Biochemist: A methionine lies amid a mostly helical patch on Soj, the sporulation initiation inhibitor from Selenomonadaceae, and a nanobody is modelled against it.

The target is: MSTKIYAIANQKGGVGKTTTCHCLAAGLHAQGKKVLLIDLDPQSNLSVLCDAVTDAVNKDAVTMLELLSDKATFPDVIQPMEDYDIAPASMYLASIDSVLTDPIGRPFKLAEKITEANLRKKYDYIFIDCPPALGTLTSLAIVAADSVIIPAQADILSLQGVSQLYSTIQSARGHANKSLRIAGIVLTRFNARTKISREIHEMFLTAAKQMNTAVFKTQIREGTAIKETQASGENIFKAASNSNVAQDYKALTKEIFFPKEA

The starting nanobody is: DVQLVESGGGLVQPGGSLRLSCAASGDISSFSATGWYRQAPGKQRELVATILSNGFAFYADSVKGRFTISRDNAKNTVYLQMNSLRPEDTAVYYCNALEQGSSTDTYRYWGQGTLVTVSS

Here is the predicted structure of the unmutated complex.
């Protein structure tokens, strides 16, 4: 089957984008799938979580910056890990507009690099971790992707962020990637105990229908398992296998990628 | 301290139109979301329409295409234009506003409601 490329995106930080990216990749690996992670966030949180070599650790590291600058190829950037492969970020991705000076070709650069390296013949899934912004880096990701997964907290500012991302996705669909779809919204750090949380959940459900997408039934509960994962250097399914968060990401993996079995 | 006052409800024939208004005592542009809920006799309160501070509006399936939510910041008023009304739209309609506080708290405000009856 053809490789599926997912962008993990939200304008708002702290909504679980990096954790979702990492945990879904580990969940697919546990199902025997070959996964590539691409880190486009200048903060490099995914790269650090994966223990990848970045330019913060080694000034000569080859990162997504060098790839997008035409100074490297994907084979140069990709670092193999136990559970997946990773193409790490650089803090200097924050200056990407100074690097990509061709305004017509700019949004297509990542898609072109993926095609040039034949990555769609080498992996079952590719996940692109976007920065918490709607700029050039996010545009590169959604022009390259088949679908977008939107992690969001259940609050109104997060819903506003989703609506802004939706406008960006619609623009990309109209101009650069007409097959682009929204796979769904995953609610993270969810606490169903308050009336306001349930009412905001209803707003997400209603808004998602209007965006021709859905809110995933699986919600990611709050917990410490990600911190434990970082401390051990192992994925969440090994480091915290019985945690609520691990169980939730296992269920989410089944819901998104194996829906007939869920 | 924030007051929401609905008006515009009443009796209307099927196929008719009504425009509901919700006047706020404070600056309506400071709310993260404003909107309308309704509750029919013996049923749960349900979301009808919401408009976010950035102007994004969304609607329940049951009213999509017939109802339009809008906001006039100069008048501190949110409107619900209801067209092609059906007996199923009979309910008390409540104005709602959500304000994000300085912490993670979200403050919610409700109006007293206005009755809409769609009947021949």
């Amino acid at each position: 089957m053809s490789t599926k490329i997912y962008a993990i995106a939200n304008q708002k930080g702290g909504v679980g984008k990096t954790t979702t990216c990492h945990c879904l990749a580990a969940g697919l690996h546990a199902q025997g799938k070959k996964v590539l992670l691409i880190d486009l966030d200048p903060q490099s949180n995914l790269s650090v979580l994966c223990d990848a070599v970045t330019d913060a650790v080694n000034k000569d590291a080859v990162t997504m910056l060098e790839l997008l600058s035409d100074k490297a190829t994907f084979p140069d950037v990709i670092q193999p890990m136990e559970d997946y492969d990773i193409a790490p970020a650089s803090m200097y991705l924050a200056s990407i507009d100074s690097v990509l000076t061709d305004p017509i070709g700019r949004p297509f650069k990542l898609a072109e690099k993926i095609t040039e390296a034949n990555l769609r013949k080498k992996y079952d899934y590719i996940f692109i971790d976007c920065p918490p912004a709607l700029g050039t880096l996010t545009s590169l990701a959604i022009v390259a992707a088949d679908s977008v997964i939107i992690p969001a907290q259940a609050d109104i500012l997060s819903l506003q962020g989703v609506s802004q991302l939706y406008s960006t996705i619609q623009s990309a669909r109209g101009h650069a990637n007409k097959s682009l779809r929204i796979a769904g919204i995953v609610l993270t750090r969810f606490n169903a105990r308050t009336k306001i949380s349930r009412e905001i959940h209803e707003m997400f459900l209603t808004a998602a229908k209007q965006m021709n997408t859905a809110v995933f039934k699986t919600q990611i509960r709050e917990g410490t398992a990600i911190k434990e994962t970082q401390a051990s250097g192992e994925n969440i399914f090994k480091a915290a296998s019985n945690s609520n968060v691990a169980q939730d990401y296992k269920a989410l993996t089944k819901e998104i990628f194996f829906p007939k079995e869920a | 301290d924030v007051q929401l006052v609905e008006s515009g409800g009443g009796l209307v024939q099927p196929g008719g139109s009504l425009r509901l208004s919700c006047a706020a005592s404070g600056d309506i542009s400071s709310f993260s979301a404003t909107g309308w809920y309704r509750q029919a006799p013996g049923k749960q309160r349900e979301l009808v329409a919401t408009i976010l501070s950035n102007g994004f509006a969304f609607y329940a399936d049951s009213v999509k295409g017939r109802f339009t939510i809008s906001r006039d910041n100069a008048k501190n008023t949110v409107y619900l234009q209801m067209n092609s009304l059906r007996p199923e739209d009979t309910a008390v309609y409540y104005c709602n506003a959500l304000e994000q506080g300085s912490s993670t708290d979200t403050y919610r405000y409700w109006g007293q409601g206005t009755l809409v009856t769609v009947s021949s």

Structural biologist: All structures and binding outcomes here are computed, not measured. Numbering runs sequentially along each chain, without antibody conventions, so anything above 120 belongs to the target. Each candidate mutates the parent, the best nanobody so far.

Biochemist: Take F56→K + T106→S. In CDR2, F56 rests against the target's S163, Y166 and M211; in CDR3, T106 touches I196. Help, hindrance or neither?

Structural biologist: A large predicted hindrance. No reliable pose emerges. Both mutations probably weaken nonpolar packing, though either could be responsible.

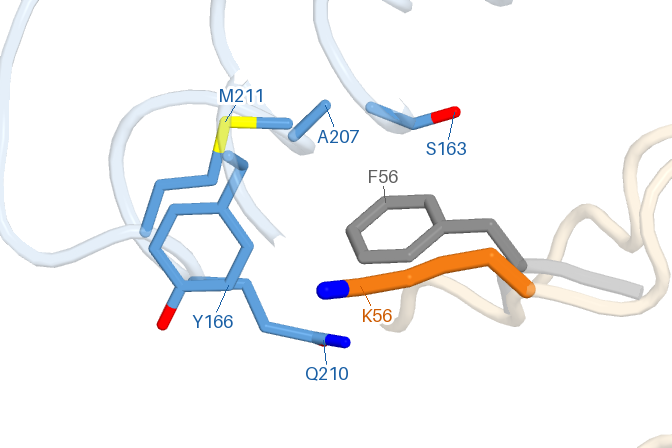
F56→K on the parent's pose near S163, Y166 and M211, with the old side chain gray, the new orange and target residues blue. In every panel, a dashed line is a polar contact in that particular model; the description keeps to bonds found in a majority of the models.

Biochemist: Is L52→A + F58→L + R108→D better, worse or the same? In CDR2, L52 contacts L159 and Q160, and F58 contacts L159, M203, T206, A207 and Q210. CDR3's R108 forms a salt bridge with E199.

Structural biologist: Far worse, by prediction. The model cannot place it confidently. Trimming L52 may leave a gap, and aspartate may repel E199.

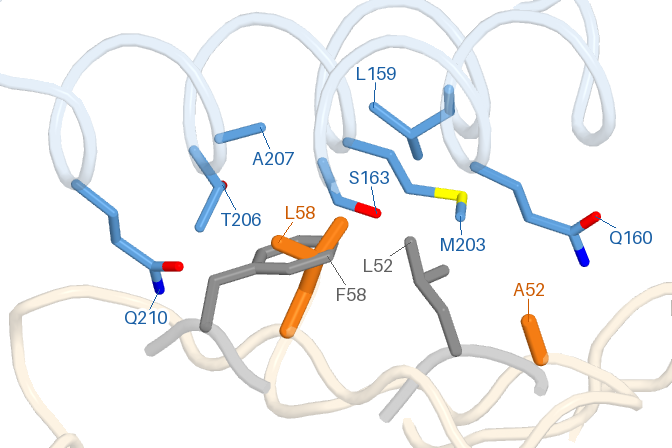
F58→L and L52→A near target L159, Q160 and M203.

Biochemist: F58→Y + Y59→D changes that ring and its neighbor, whose backbone hydrogen-bonds to Q210. Stronger binder or weaker?

Structural biologist: Much weaker, in the model. With no trustworthy pose, I can only suspect the added hydroxyl or charge.

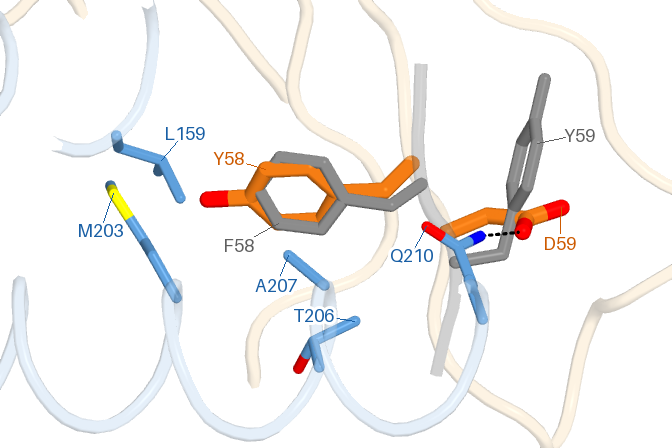
F58→Y and Y59→D near target M203, T206 and Q210.

Biochemist: How would you classify S53→A + F56→L? CDR2's S53 hydrogen-bonds to Q160, and F56 lies against M211.

Structural biologist: Strongly affinity-reducing, as computed. The placement is uncertain. Losing the hydroxyl, the aromatic face or both could explain it.

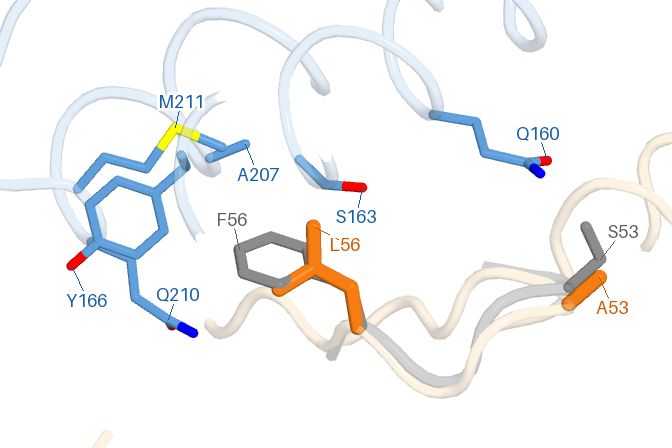
F56→L and S53→A on the parent's pose near target Q160, Y166 and M211.

Biochemist: Does A57→V + F58→Y make association less stable? A57 bonds to Q210 through its backbone, beside F58's contacts.

Structural biologist: Yes, far less stable in the prediction. The nanobody docks differently, with Y58 against the target's P103 and I104, and V57 without a lasting partner. The original site may accommodate this pair poorly.

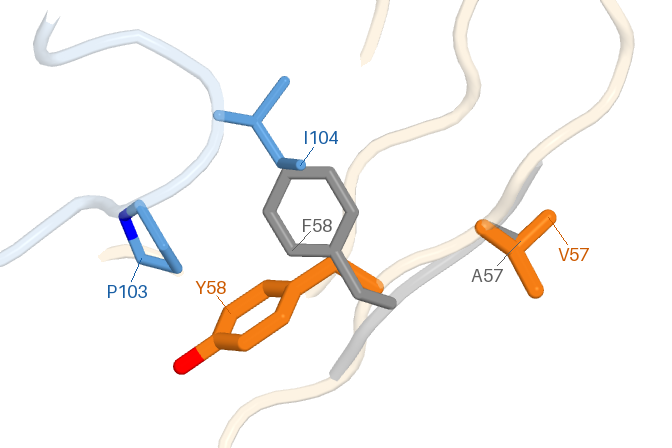
F58→Y and A57→V with target P103 and I104, the parent superposed on the candidate's pose.

Biochemist: Your verdict on Y59→W + L98→R? Y59 has its Q210 bond, and CDR3's L98 touches I156 and M203.

Structural biologist: Neither help nor hindrance, by prediction, so the parent stays. W59 leans on Q210. R98 keeps leucine's contacts and pairs with E199, but the binder's T106 leaves I196. Gains and losses may cancel.

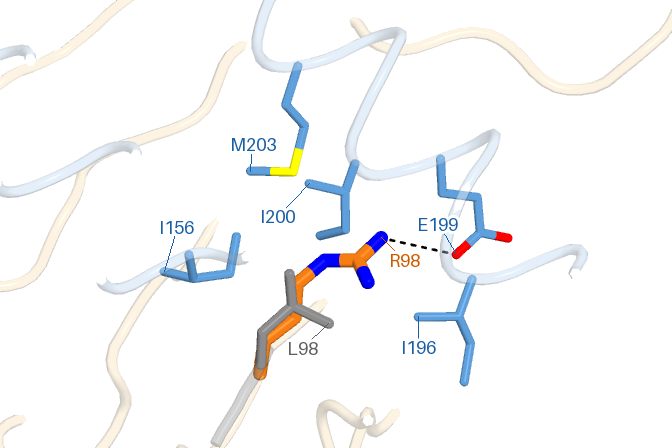
L98→R near target I156, E199 and M203.

Biochemist: How does F58→Y + Y59→F + L98→I compare? Those positions meet T206, Q210 and I156, respectively, among others.

Structural biologist: It is predicted to be far worse. No convincing pose appears. Tyrosine at 58 is a recurring suspect, but never changes alone.

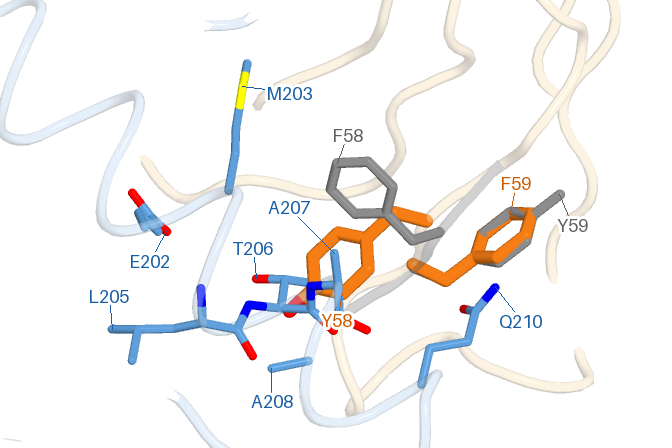
F58→Y and Y59→F on the parent's pose near target M203, T206 and Q210.

Biochemist: L98→M + T106→I alters the CDR3 contacts with I156, M203 and I196. Stronger or weaker?

Structural biologist: Stronger, as modelled, and it becomes the parent. M98 adds I196 to leucine's contacts, while I106 meets D155, I196 and I200. The binder's Q100 gains hydrogen bonds to D155 and the I156 backbone, although F56 leaves Y166. Flexible methionine and greasier isoleucine probably fill this hydrophobic patch better, but I cannot divide the credit.

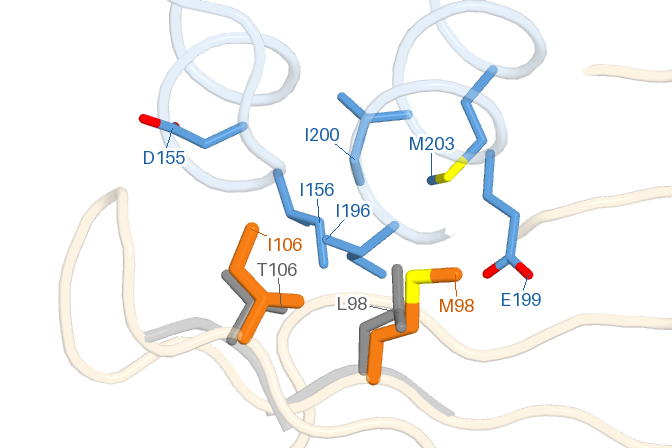
L98→M and T106→I near target I156, I196, I200 and M203.

Biochemist: Classify A57→E + F58→I + R108→G. A57 has its Q210 bond, F58 spans L159 to Q210, and R108 lies against E199, forming a salt bridge.

Structural biologist: Affinity-enhancing, by prediction, so all three carry forward. E57 keeps the backbone bond, I58 touches only T206 and A207, and G108 just grazes I196. The binder's T50 now reaches M203. Smaller side chains may allow closer seating, but the contacts alone don't explain the gain.

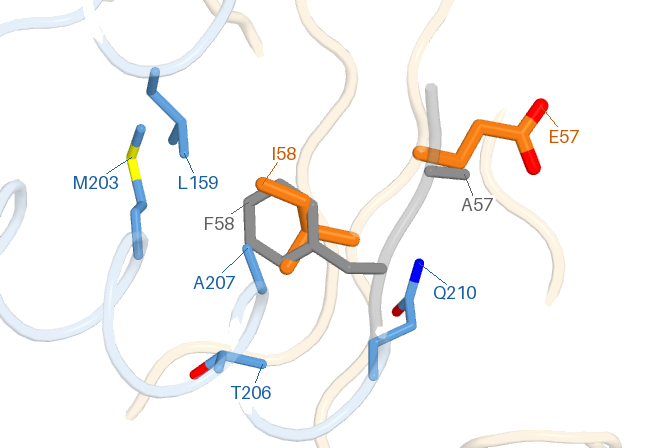
F58→I and A57→E near target T206, A207 and Q210.

Biochemist: Does A33→L + I58→F destabilize the complex? CDR1's A33 touches I156, and I58 sits on T206 and A207.

Structural biologist: Yes, greatly, in the model. It yields no dependable pose. The starting design accommodates F58, so crowding by L33 is plausible, though the ring may suit this parent less.

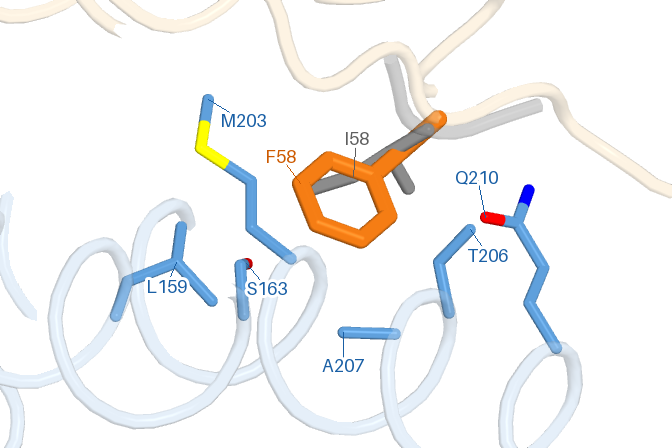
I58→F near target M203, T206 and A207.

Biochemist: Does S103→N + Y107→K + G108→Y help or hinder? In CDR3, S103 touches D155, Y107 has no regular partner, and G108 brushes I196.

Structural biologist: Neither, as computed. N103 and K107 make no persistent contact, while Y108 hydrogen-bonds to S197. The binder's R45, I58 and I106 gain contacts with R198, M203 and I156, but L47 leaves M203, and M98 and I106 leave I196. It looks like an even trade.

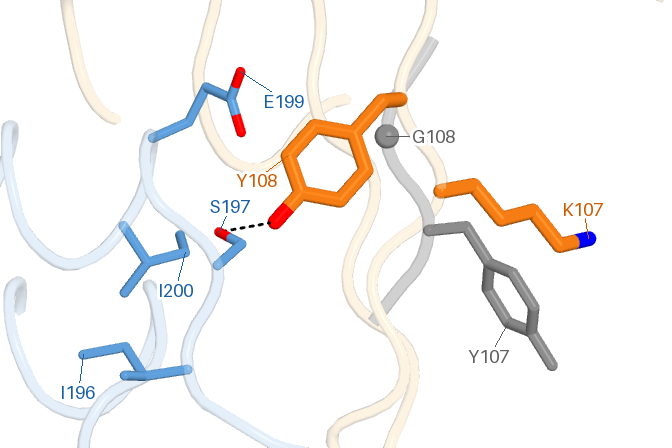
G108→Y and Y107→K near target I196, S197 and E199.

Biochemist: Is N54→E + I58→Y + G108→W better, worse or the same? CDR2's N54 touches Q160 and hydrogen-bonds to S163, I58 meets T206 and A207, and G108 skims I196.

Structural biologist: Much worse, by prediction. E54 bonds to Q164 instead. Y58 bonds to S163 and contacts A207, Q210 and M211, while W108 covers E199, I200 and M203. However, F56 exchanges M211 for Q164, and M98 loses I196 and E199. The big rings may displace useful packing.

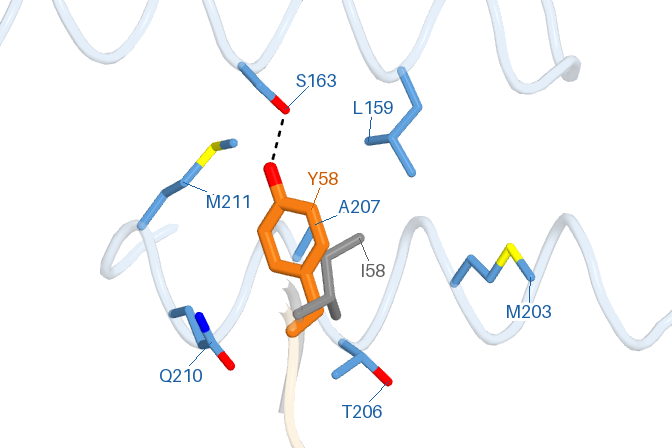
I58→Y near target S163, A207, Q210 and M211.

Biochemist: N54→D + Y107→N changes that S163 partner and the unengaged tyrosine. Stronger or weaker?

Structural biologist: Neither; predicted binding is about equal. D54 stays on Q160 and bonds to Q164, while N107 remains unengaged. The binder's R45 gains a backbone bond to R198, but M98 and I106 lose I196. One polar partner apparently substitutes for another.

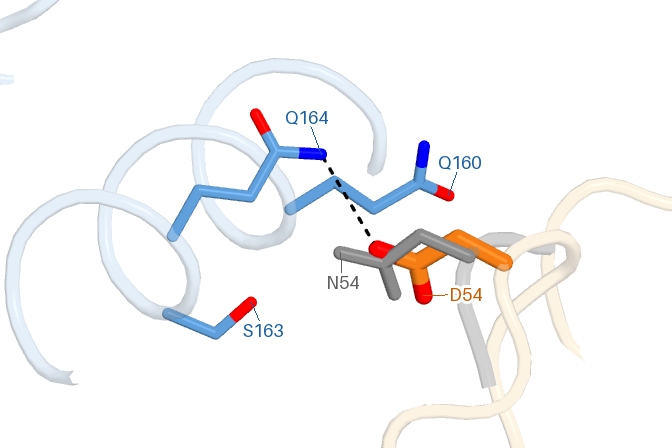
N54→D near target Q160, S163 and Q164.

Biochemist: Where do you class L52→I + I58→H? L52 rests on L159 and Q160, and I58 on T206 and A207.

Structural biologist: As sharply affinity-reducing, in the prediction. No pose is credible. Altered branching at 52 or a polar ring at 58 could spoil the fit.

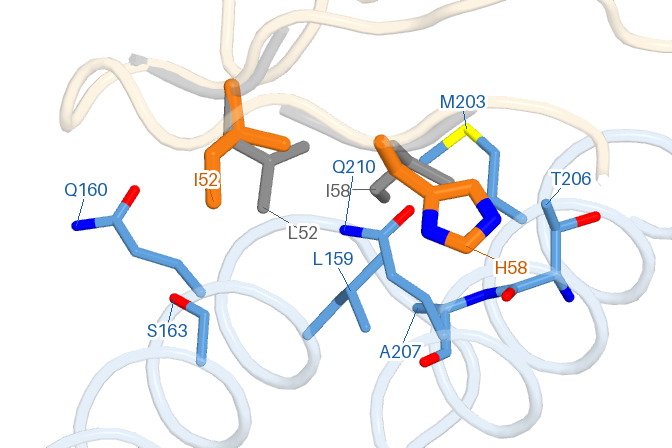
I58→H and L52→I on the parent's pose near target L159, T206 and A207.

Biochemist: Does Y59→L + S103→N loosen the association? Y59 bonds to Q210, and S103 touches D155.

Structural biologist: No, computed stability is about the same. L59 keeps the bond, presumably because it needs only the backbone. N103 loses D155 at little apparent cost.

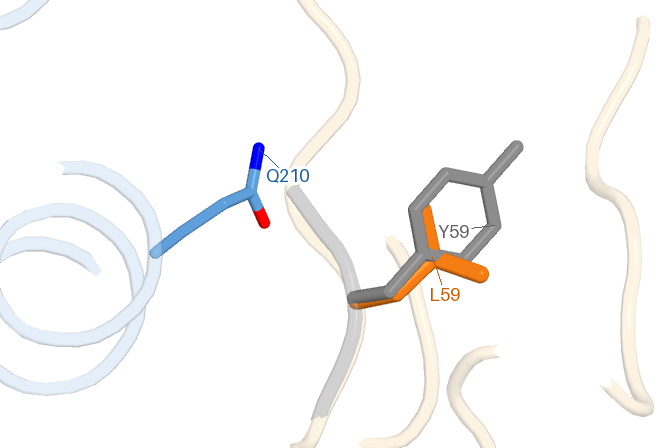
Y59→L beside target Q210.

Biochemist: Which design is best overall?

Structural biologist: The one carrying A57→E + F58→I + L98→M + T106→I + R108→G. Its modelled interface is confident, and it is predicted to bind far better than the start.

Its sequence is: DVQLVESGGGLVQPGGSLRLSCAASGDISSFSATGWYRQAPGKQRELVATILSNGFEIYADSVKGRFTISRDNAKNTVYLQMNSLRPEDTAVYYCNAMEQGSSTDIYGYWGQGTLVTVSS

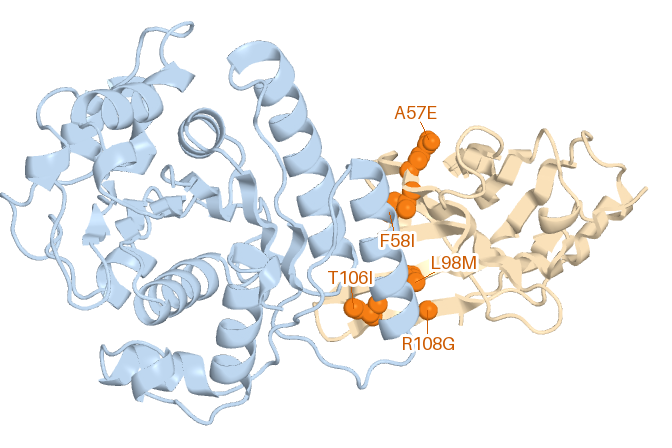
The final complex, target pale blue and binder pale orange, with side chains differing from the start as orange spheres.

Biochemist: So what does this target want?

Structural biologist: The predictions favor nonpolar packing around its I156, I196, I200 and M203, supplied by the binder's M98 and I106, with A33, L47 and T50 alongside. They favor compact I58 on T206 and A207, L52 on L159, and aromatic F56 on M211.

Polar contacts surround this core: binder S53 to Q160, N54 to S163, Q100 to D155, D61 to K209, and the backbones of 57 and 59 to Q210. Positions 59, 103 and 107 tolerate some variation, and a salt bridge from 108 appears dispensable.

The predictions argue against tyrosine or histidine at 58, enlarging A33, and replacing L52 or F56. Those mutations always come with others, so each warning remains an inference.